# Mutating a nanobody against Coenzyme PQQ synthesis protein D

The target was Coenzyme PQQ synthesis protein D from Lentisphaerota.

Target sequence: MPRHDDSRQSQPAAPVSRRDALRSIPAITPGVTYREDDDGHVLVQVPVPPRRGFLGFFQTAAGTRKVRLDSIGAFVIKQIDGRRCVADIVDAFASQYRSNRREAELCIADFLKSLTQRNIIVIGVR

Starting nanobody, numbered sequentially along the chain: QVQLVESGGSLVQPGGSLRLSCAASGRTFRIFSTGWFRQAPGKEREFVAAIGSLPGDTNYADSAKGRFTLSRDNTKNTVYLQMNSLKPDDTAVYYCAAGSSFGLVSDPEDYDYWGQGTQVTVSS

Predicted complex (target, then binder):
């Protein structure tokens, strides 16, 4: 992660600044669902489309990949509504858990990155 | 970067107990989920248990439920796996792993950092 912030903006390869990341708006990927259980955990189900194998002879069936979240992950994913920006989600997290704002930003950034990598959320394009 | 060091593996009798430790160093400003996995010779690595952010945020494999208990000491950045009523089937190298915050995942591909493992042998 670069410390030097060259935010001449929107250049292809340019890293996203912290301020731009905080203003971005995450949303649940279409087709992804989740349910909360009695322990306050969340089970996320991510559709896995069928894949064609070699020359179409070997393909996987459609299915789901399951990702379990703990009680804090459950709280945070419920904040992801396609309208709140990351900064709003950080505020809700810091208020709920009375956490230092800087630590909350880092925790939320790491969590949202992991959700993106698992195709659970998308973070808006410009 | 995160470094994980397991300890506590030993030879024990069936029915015995062990406590494994997973000490973490490196990025200390966030709470990682910590998972325990094990691998017996000739078998794939299998999920044992995971501990998340808050007390009660745990996920146990069926083989561990009722016998194994996770706990965390945040002052030492250490997670403990208390293993009771050990059986020969529990013989394996045990690995701790650290994943993203707020997860209770059982898939090893969801964990970014791994220790080198500690050998547990349950033998009469």
């Amino acid at each position: 992660m670069p410390r030097h912030d060259d935010s001449r903006q929107s250049q292809p390869a340019a890293p996203v600044s912290r301020r731009d990341a905080l203003r971005s708006i995450p949303a649940i990927t279409p087709g992804v669902t989740y349910r909360e259980d009695d322990d306050g955990h969340v089970l996320v189900q991510v559709p896995v489309p069928p894949r064609r194998g070699f020359l179409g002879f070997f393909q996987t069936a459609a299915g789901t990949r399951k990702v379990r979240l703990d009680s804090i992950g459950a709280f945070v994913i419920k904040q992801i509504d396609g309208r709140r920006c990351v900064a709003d989600i950080v505020d809700a997290f810091a208020s709920q858990y009375r956490s230092n704002r800087r630590e909350a930003e880092l925790c939320i950034a790491d969590f949202l990155k992991s959700l993106t990598q698992r195709n659970i959320i998308v973070i808006g394009v410009r | 970067q995160v470094q994980l060091v397991e300890s506590g593996g030993s030879l024990v009798q069936p029915g015995g107990s062990l406590r494994l430790s997973c000490a973490a160093s490196g990025r200390t400003f966030r709470i990682f989920s910590t998972g325990w996995f094990r691998q017996a010779p000739g078998k794939e690595r299998e999920f044992v248990a995971a501990i998340g952010s808050l007390p009660g945020d745990t996920n146990y494999a069926d083989s561990a439920k009722g016998r194994f208990t996770l706990s965390r000491d945040n002052t030492k950045n250490t997670v403990y796996l208390q293993m009771n009523s050990l059986k020969p089937d529990d013989t394996a190298v045990y690995y701790c792993a650290a994943g993203s915050s707020f997860g209770l995942v059982s898939d090893p591909e969801d964990y970014d950092y791994w220790g080198q493992g500690t050998q547990v042998t349950v033998s009469s």

All structures and binding outcomes here were predicted by a model, and none was measured.

## F102S + G103A + L104Q

In the nanobody's CDR3, F102 packed against target I72, G73, F93 and F111, and L104 against H41, R68 and D70. Their backbones hydrogen-bonded to target D70 and R68, respectively, while G103 only grazed this stretch.

Predicted affinity fell sharply from the starting design, and the model could not place the variant confidently. Replacing two hydrophobic side chains with polar ones probably removed important packing, though no mutation could be blamed individually.

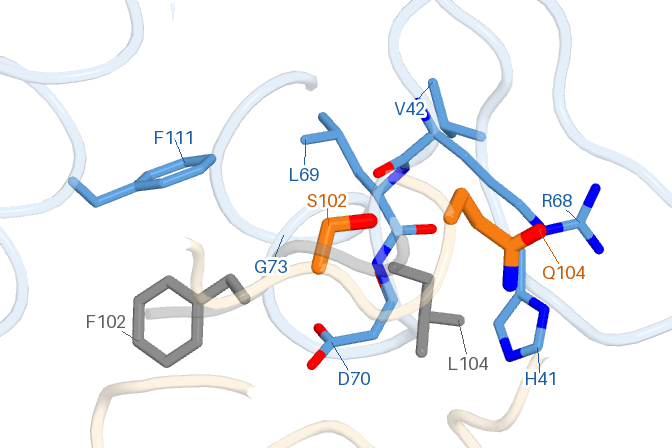
F102S and L104Q, overlaid on the earlier pose near target R68, D70 and F111, with old side chains gray, new ones orange and target residues blue. The close-ups each come from a single predicted structure, whose polar contacts are dashed; only those that persist from model to model count as bonds in the text.

## L54H + T58I + L104T

In CDR2, L54 rested on target I72 and T58 brushed target H41. L104 lay against target H41, R68 and D70.

This variant was far less likely to bind, by the model, and had no reliable pose. Giving up both leucines may have weakened two separate patches of contact.

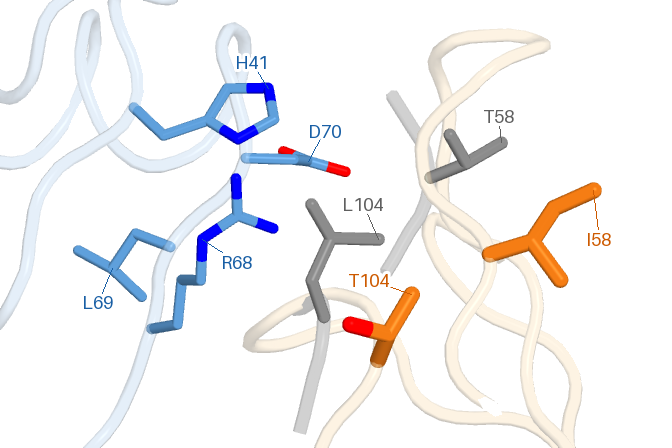
L104T and T58I beside target H41, R68, L69 and D70.

## F29S

F29, in CDR1, had no consistent contact with the target.

The variant performed about as well as the incumbent in silico and was not kept. Serine made no steady contact either, suggesting that this ring contributed little to the interface.

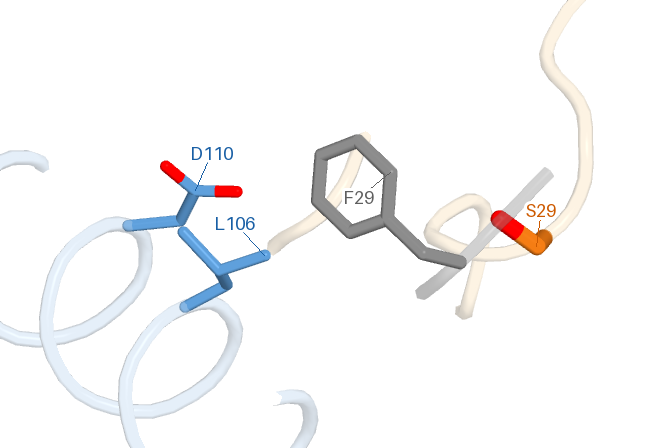
F29S with target L106 and D110.

## F102Q

This mutation changed only F102, whose ring sat among target I72, G73, F93 and F111.

Predicted affinity dropped steeply, and no dependable pose emerged. Glutamine can form the same backbone hydrogen bond, so the likely cause was putting a polar amide where an aromatic ring had filled a hydrophobic pocket.

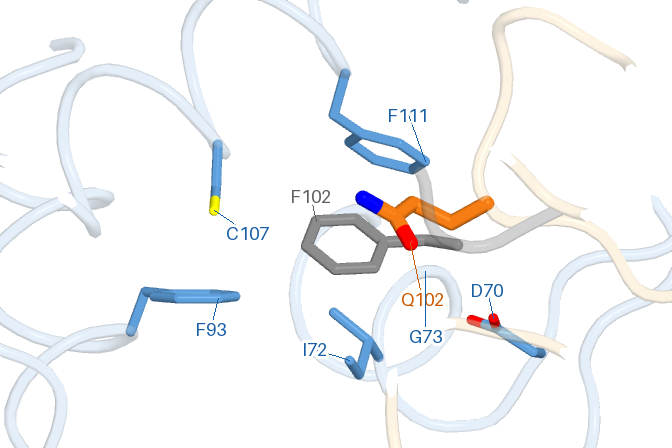
F102Q among target I72, G73, F93 and F111.

## D57Y + S100T + F102R

D57, in CDR2, hydrogen-bonded to target H41 and S71, including the S71 backbone, despite lying near the like-charged D70. In CDR3, S100 skimmed target S114 and R118, and F102 occupied the pocket.

The variant underperformed badly in silico, leaving its placement uncertain. A charge in the hydrophobic pocket could explain this, although the bulky tyrosine may also have disrupted the bonds at position 57.

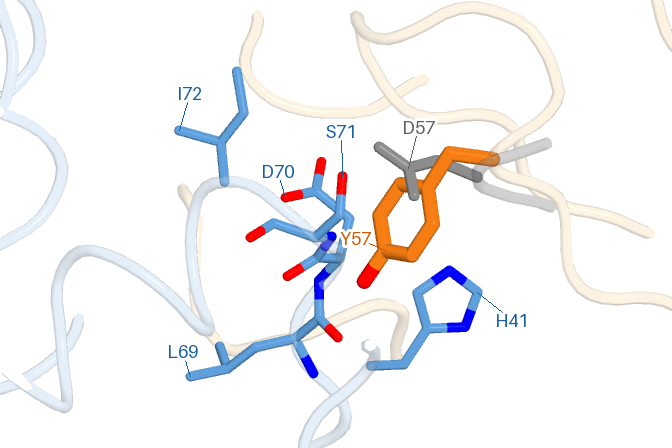
D57Y, overlaid on the earlier pose, near target H41, D70 and S71.

## V105D

V105, in CDR3, made only glancing contact with target V67, R68 and R118.

Predicted affinity rose, and the variant became the incumbent. D105 formed a salt bridge with target R118 and a hydrogen bond to the R68 backbone. Meanwhile the nanobody's D110 lost its contacts with R118. The gain suggested that position 105 was the better place from which to pair an acid with this arginine.

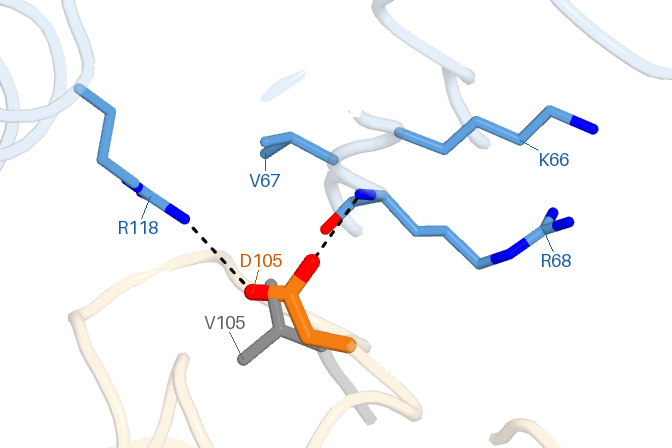
V105D near target V67, R68 and R118.

## S101F + F102W + L104G

In CDR3, S101 hydrogen-bonded to target D110, F102 filled the pocket, and L104 lay on target H41, R68 and D70.

By the model, the variant was much less likely to bind than the V105D incumbent. F101 packed against target V67, L69, F111, S114 and R118, and W102 extended to V76, C107 and I108. However, the pose shifted, G104 made no steady contact, and nanobody D57 lost its bond to the target's S71 backbone. The added bulk apparently failed to compensate for the disturbed fit.

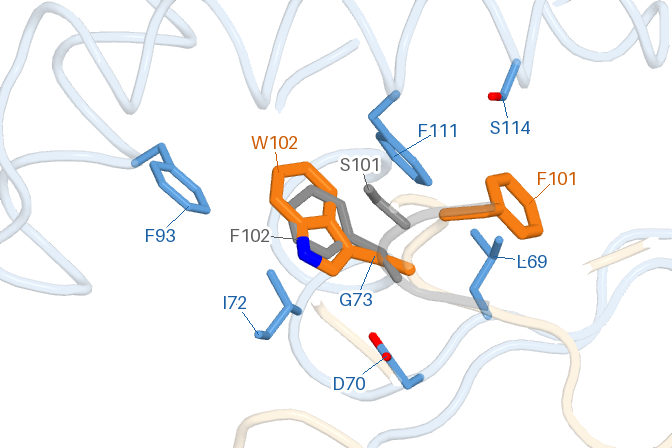
F102W and S101F among target L69, I72, F93, F111 and S114.

## L54N

L54 packed against I72 in a target helix.

The variant underperformed the incumbent in silico. N54 still touched I72 and added a hydrogen bond to target S71, but nanobody R30 lost its salt bridge with target D110. Leucine probably suited the nonpolar I72 better, and a new hydrogen bond may gain little when both partners must first shed water.

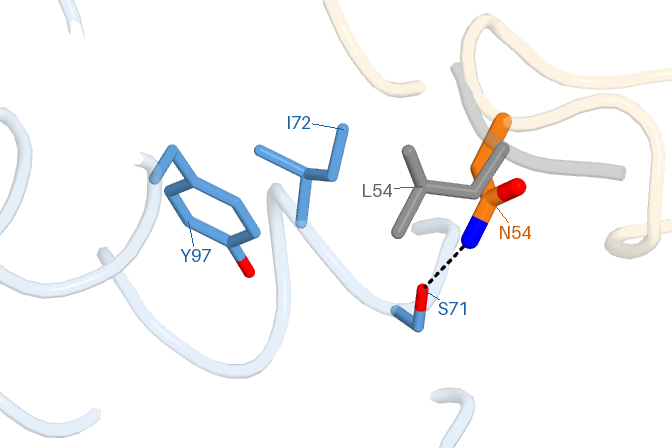
L54N near target S71, I72 and Y97.

## F32K + G103S + D110G

F32, in CDR1, had no steady target contact. In CDR3, G103 grazed target R68, L69 and D70, and the nanobody's D110 formed a salt bridge with target R65.

This variant outperformed the incumbent in silico and replaced it, carrying V105D forward. K32 packed against target C107, S103 remained a light contact, and G110 gave up the bridge. Nanobody S100 now packed on target D110, S101 hydrogen-bonded to S114, and F102 reached C107, while nanobody S53 lost some contact with D70 and I72. Closer seating against the target's helical face may explain the gain, but no mutation was tested alone.

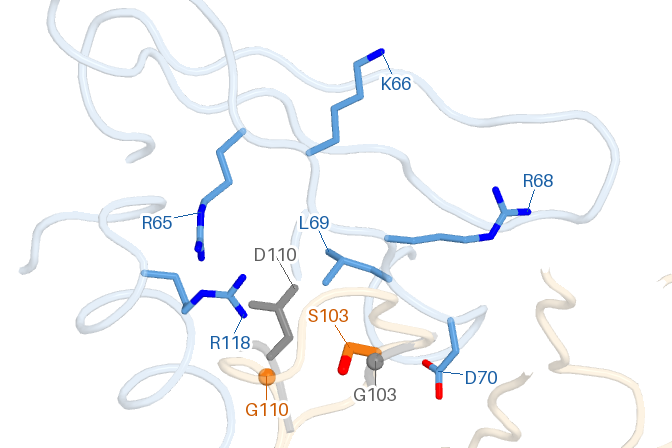
G103S and D110G near target R65, R68, D70 and R118.

## G56S

G56, in CDR2, lay just within reach of target H41.

Predicted affinity held roughly level, and the incumbent stayed. S56 had no lasting target contact, so this position seemed to tolerate a small side chain without benefiting from it.

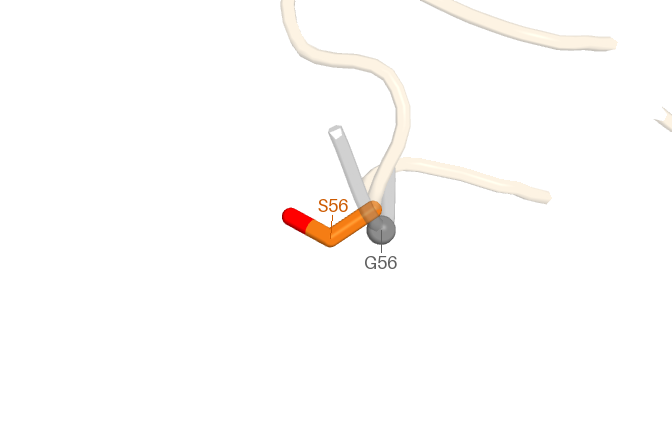
G56S, with no target residue close enough to be drawn.

## L104E

L104 packed on target H41, R68 and D70 and shared a backbone hydrogen bond with R68.

The variant was about equally likely to bind, by the model, and was not adopted. E104 preserved the backbone bond and the D70 packing, adding a salt bridge to R68 and a hydrogen bond to H41. Polar bonds apparently made up for the lost leucine, so this site did not strictly need a hydrophobic residue.

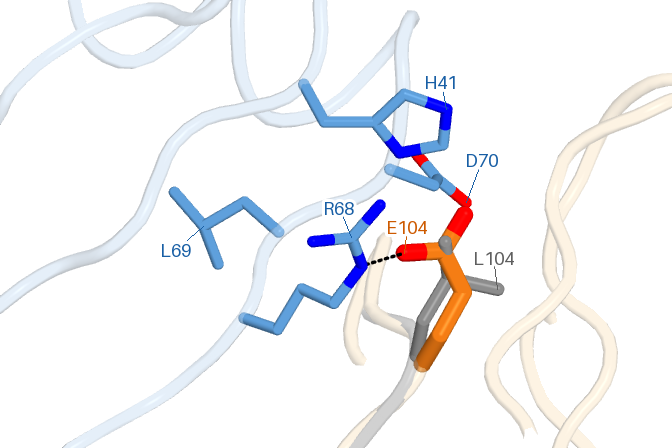
L104E beside target H41, R68, L69 and D70.

## D57H

D57 hydrogen-bonded to target H41 and S71 while sitting close to the negative charge of D70.

Predicted affinity fell a long way. H57 still packed against those residues but made none of the hydrogen bonds, and nanobody S101 lost its bond to target S114. The aspartate's bonds seemed to be worth more than relief from charge repulsion.

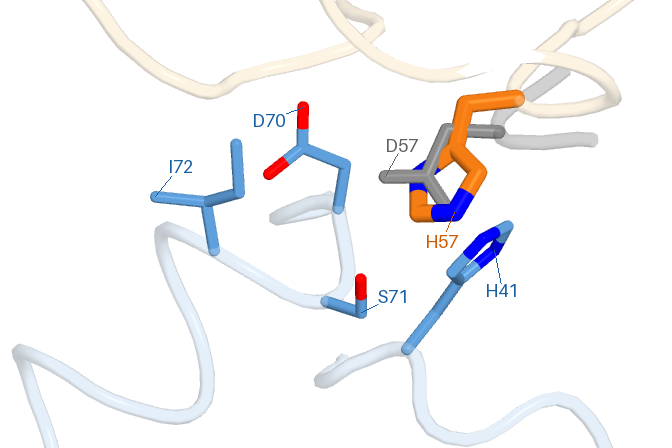
D57H near target H41, D70, S71 and I72.

## K32Y + D57G + N59L

K32 rested on target C107. In CDR2, D57 bonded to target H41 and S71, and N59 packed against R68.

In silico, the variant performed far below the incumbent. Y32 hydrogen-bonded to target E103 and L59 packed on H41 and R68, but G57 lost all steady contact. The pose moved, breaking the backbone bond between nanobody F102 and target D70. As with D57H, losing the aspartate was a plausible cause, though it was not isolated here.

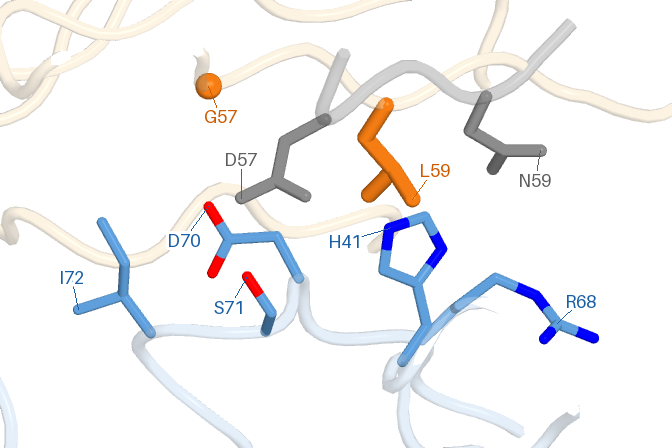
D57G and N59L near target H41, R68, D70 and S71.

## F102P + L104I + D105L

F102 and L104 held the backbone bonds to target D70 and R68, with F102 also filling the pocket. D105 paired with target R118.

The model made this variant far less likely to bind. CDR3 slipped along the target: S103 now bonded to the D70 backbone, L105 bonded to the R68 backbone, and I104 moved onto F111, S114 and R118. P102 hardly reached the target. Proline has neither an aromatic ring nor a backbone NH, which may have encouraged the slip, and leucine could not replace the salt bridge.

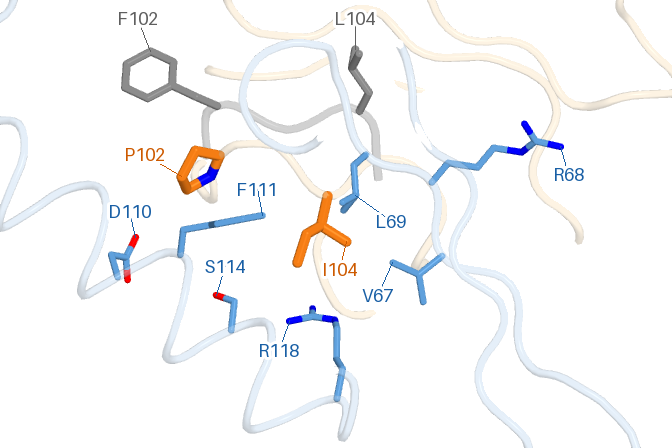
L104I and F102P, with the old binder overlaid on the new pose, near target L69, F111, S114 and R118.

## S100R

S100, in CDR3, packed against target D110.

Predicted affinity was essentially unchanged, so the serine stayed. R100 formed a salt bridge with target D110 but also approached the positively charged K113 of the target. The attraction and repulsion may have cancelled.

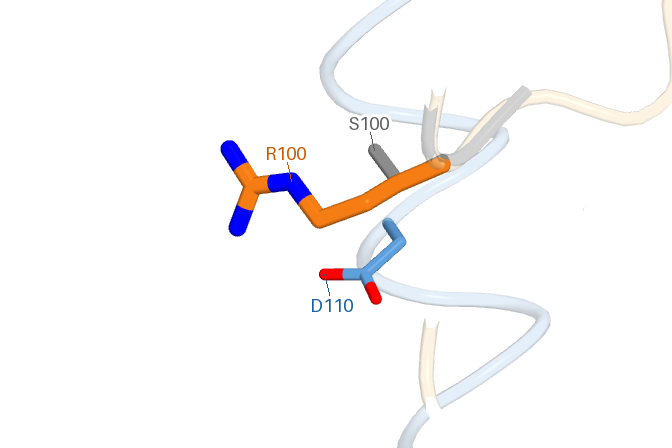
S100R beside target D110.

## F29Y + R30K + S53H

In CDR1, F29 made no steady contact, while R30 formed a salt bridge with target D110. In CDR2, S53 had a backbone hydrogen bond to target D70.

The combination underperformed in silico. H53 kept that bond and packed on target I72, but neither Y29 nor K30 engaged the target, and nanobody F102 lost contact with G73. The shorter lysine's failure to hold the bridge may have contributed.

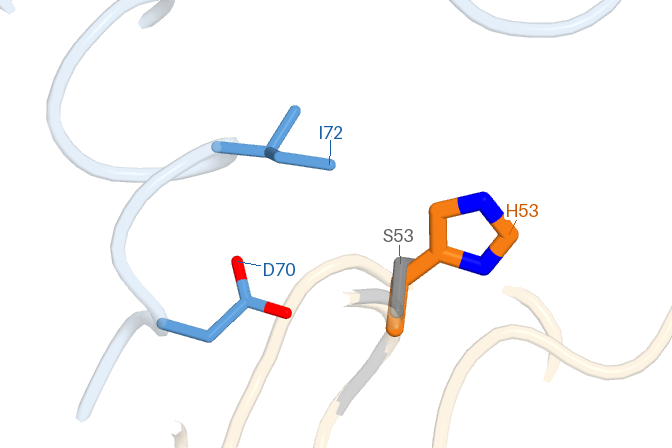
S53H beside target D70 and I72.

## K32F + G52E + S53Y

K32 packed on target C107. In CDR2, G52 grazed target D70, and S53 made its backbone bond to the same residue.

Predicted affinity plunged, and the model settled on no confident pose. Earlier designs had docked with F32, which pointed toward the CDR2 mutations. Glutamate may have repelled D70, or the larger side chains may have crowded the loop.

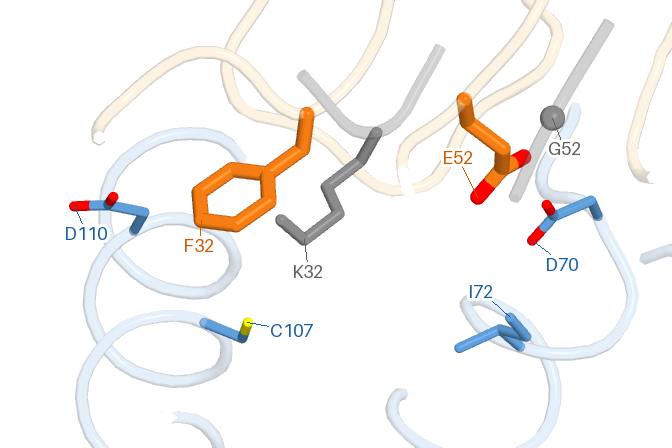
K32F and G52E with target D70, I72, C107 and D110.

## R30M + D57R + D105E

R30 and D105 formed salt bridges with target D110 and R118, respectively, and D57 hydrogen-bonded to target H41 and S71.

This variant was much less likely to bind, by the model. R57 paired with target D70 and E105 kept the R118 bridge, but M30 made no steady contact. The pose shifted, and the bonds from nanobody F102 to D70 and S101 to S114 disappeared. Complementing D70's charge apparently could not offset these losses.

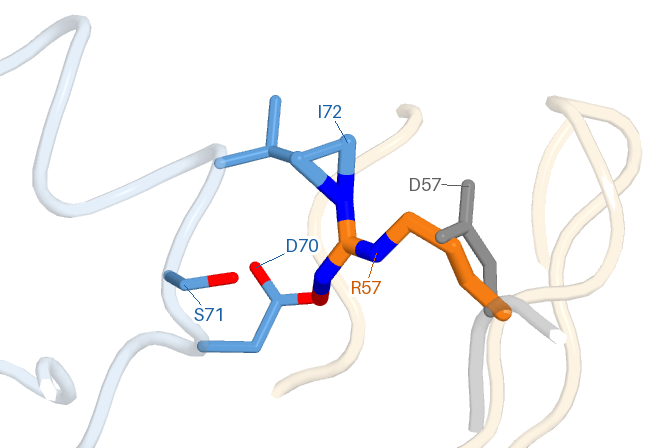
D57R, with the old binder overlaid on the new pose, near target D70, S71 and I72.

## The final design

The best design carried F32K + G103S + V105D + D110G. It far outperformed the starting nanobody in silico, with a confidently predicted interface.

Final sequence: QVQLVESGGSLVQPGGSLRLSCAASGRTFRIKSTGWFRQAPGKEREFVAAIGSLPGDTNYADSAKGRFTLSRDNTKNTVYLQMNSLKPDDTAVYYCAAGSSFSLDSDPEGYDYWGQGTQVTVSS

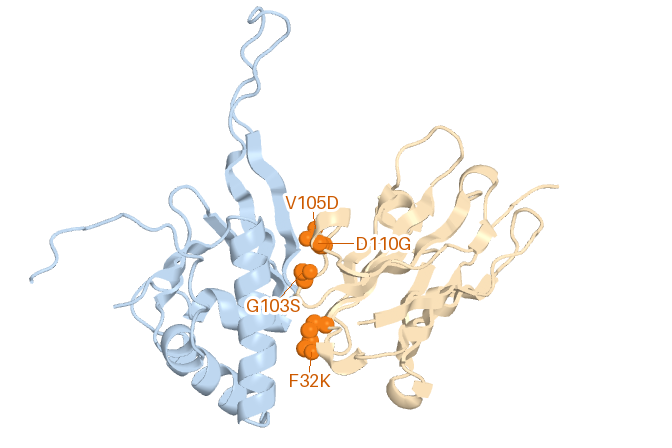
The final complex, with the target pale blue, the nanobody pale orange and side chains that differ from the start as orange spheres.

## What this target wants from a binder

The predictions favored phenylalanine at nanobody position 102, in the pocket formed by target I72, G73, F93, C107 and F111, with the backbones of positions 102 and 104 bonded to target D70 and R68. Position 104 accepted either leucine or glutamate. In CDR2, the model preferred aspartate at 57, bonding to target H41 and S71, and leucine at 54 against I72.

Around this core, it favored aspartate at 105, which joined nanobody D107 in pairing with target R118. The best design also had R30 bridging to target D110 and S101 bonding to S114. K32, S103 and G110 were supported only as a set.

The predictions argued against a polar residue at 102, against replacing D57, and probably against crowding positions 52 and 53. New contacts did not help in variants whose pose shifted, and a new salt bridge could be neutral, as at position 100 beside a like charge.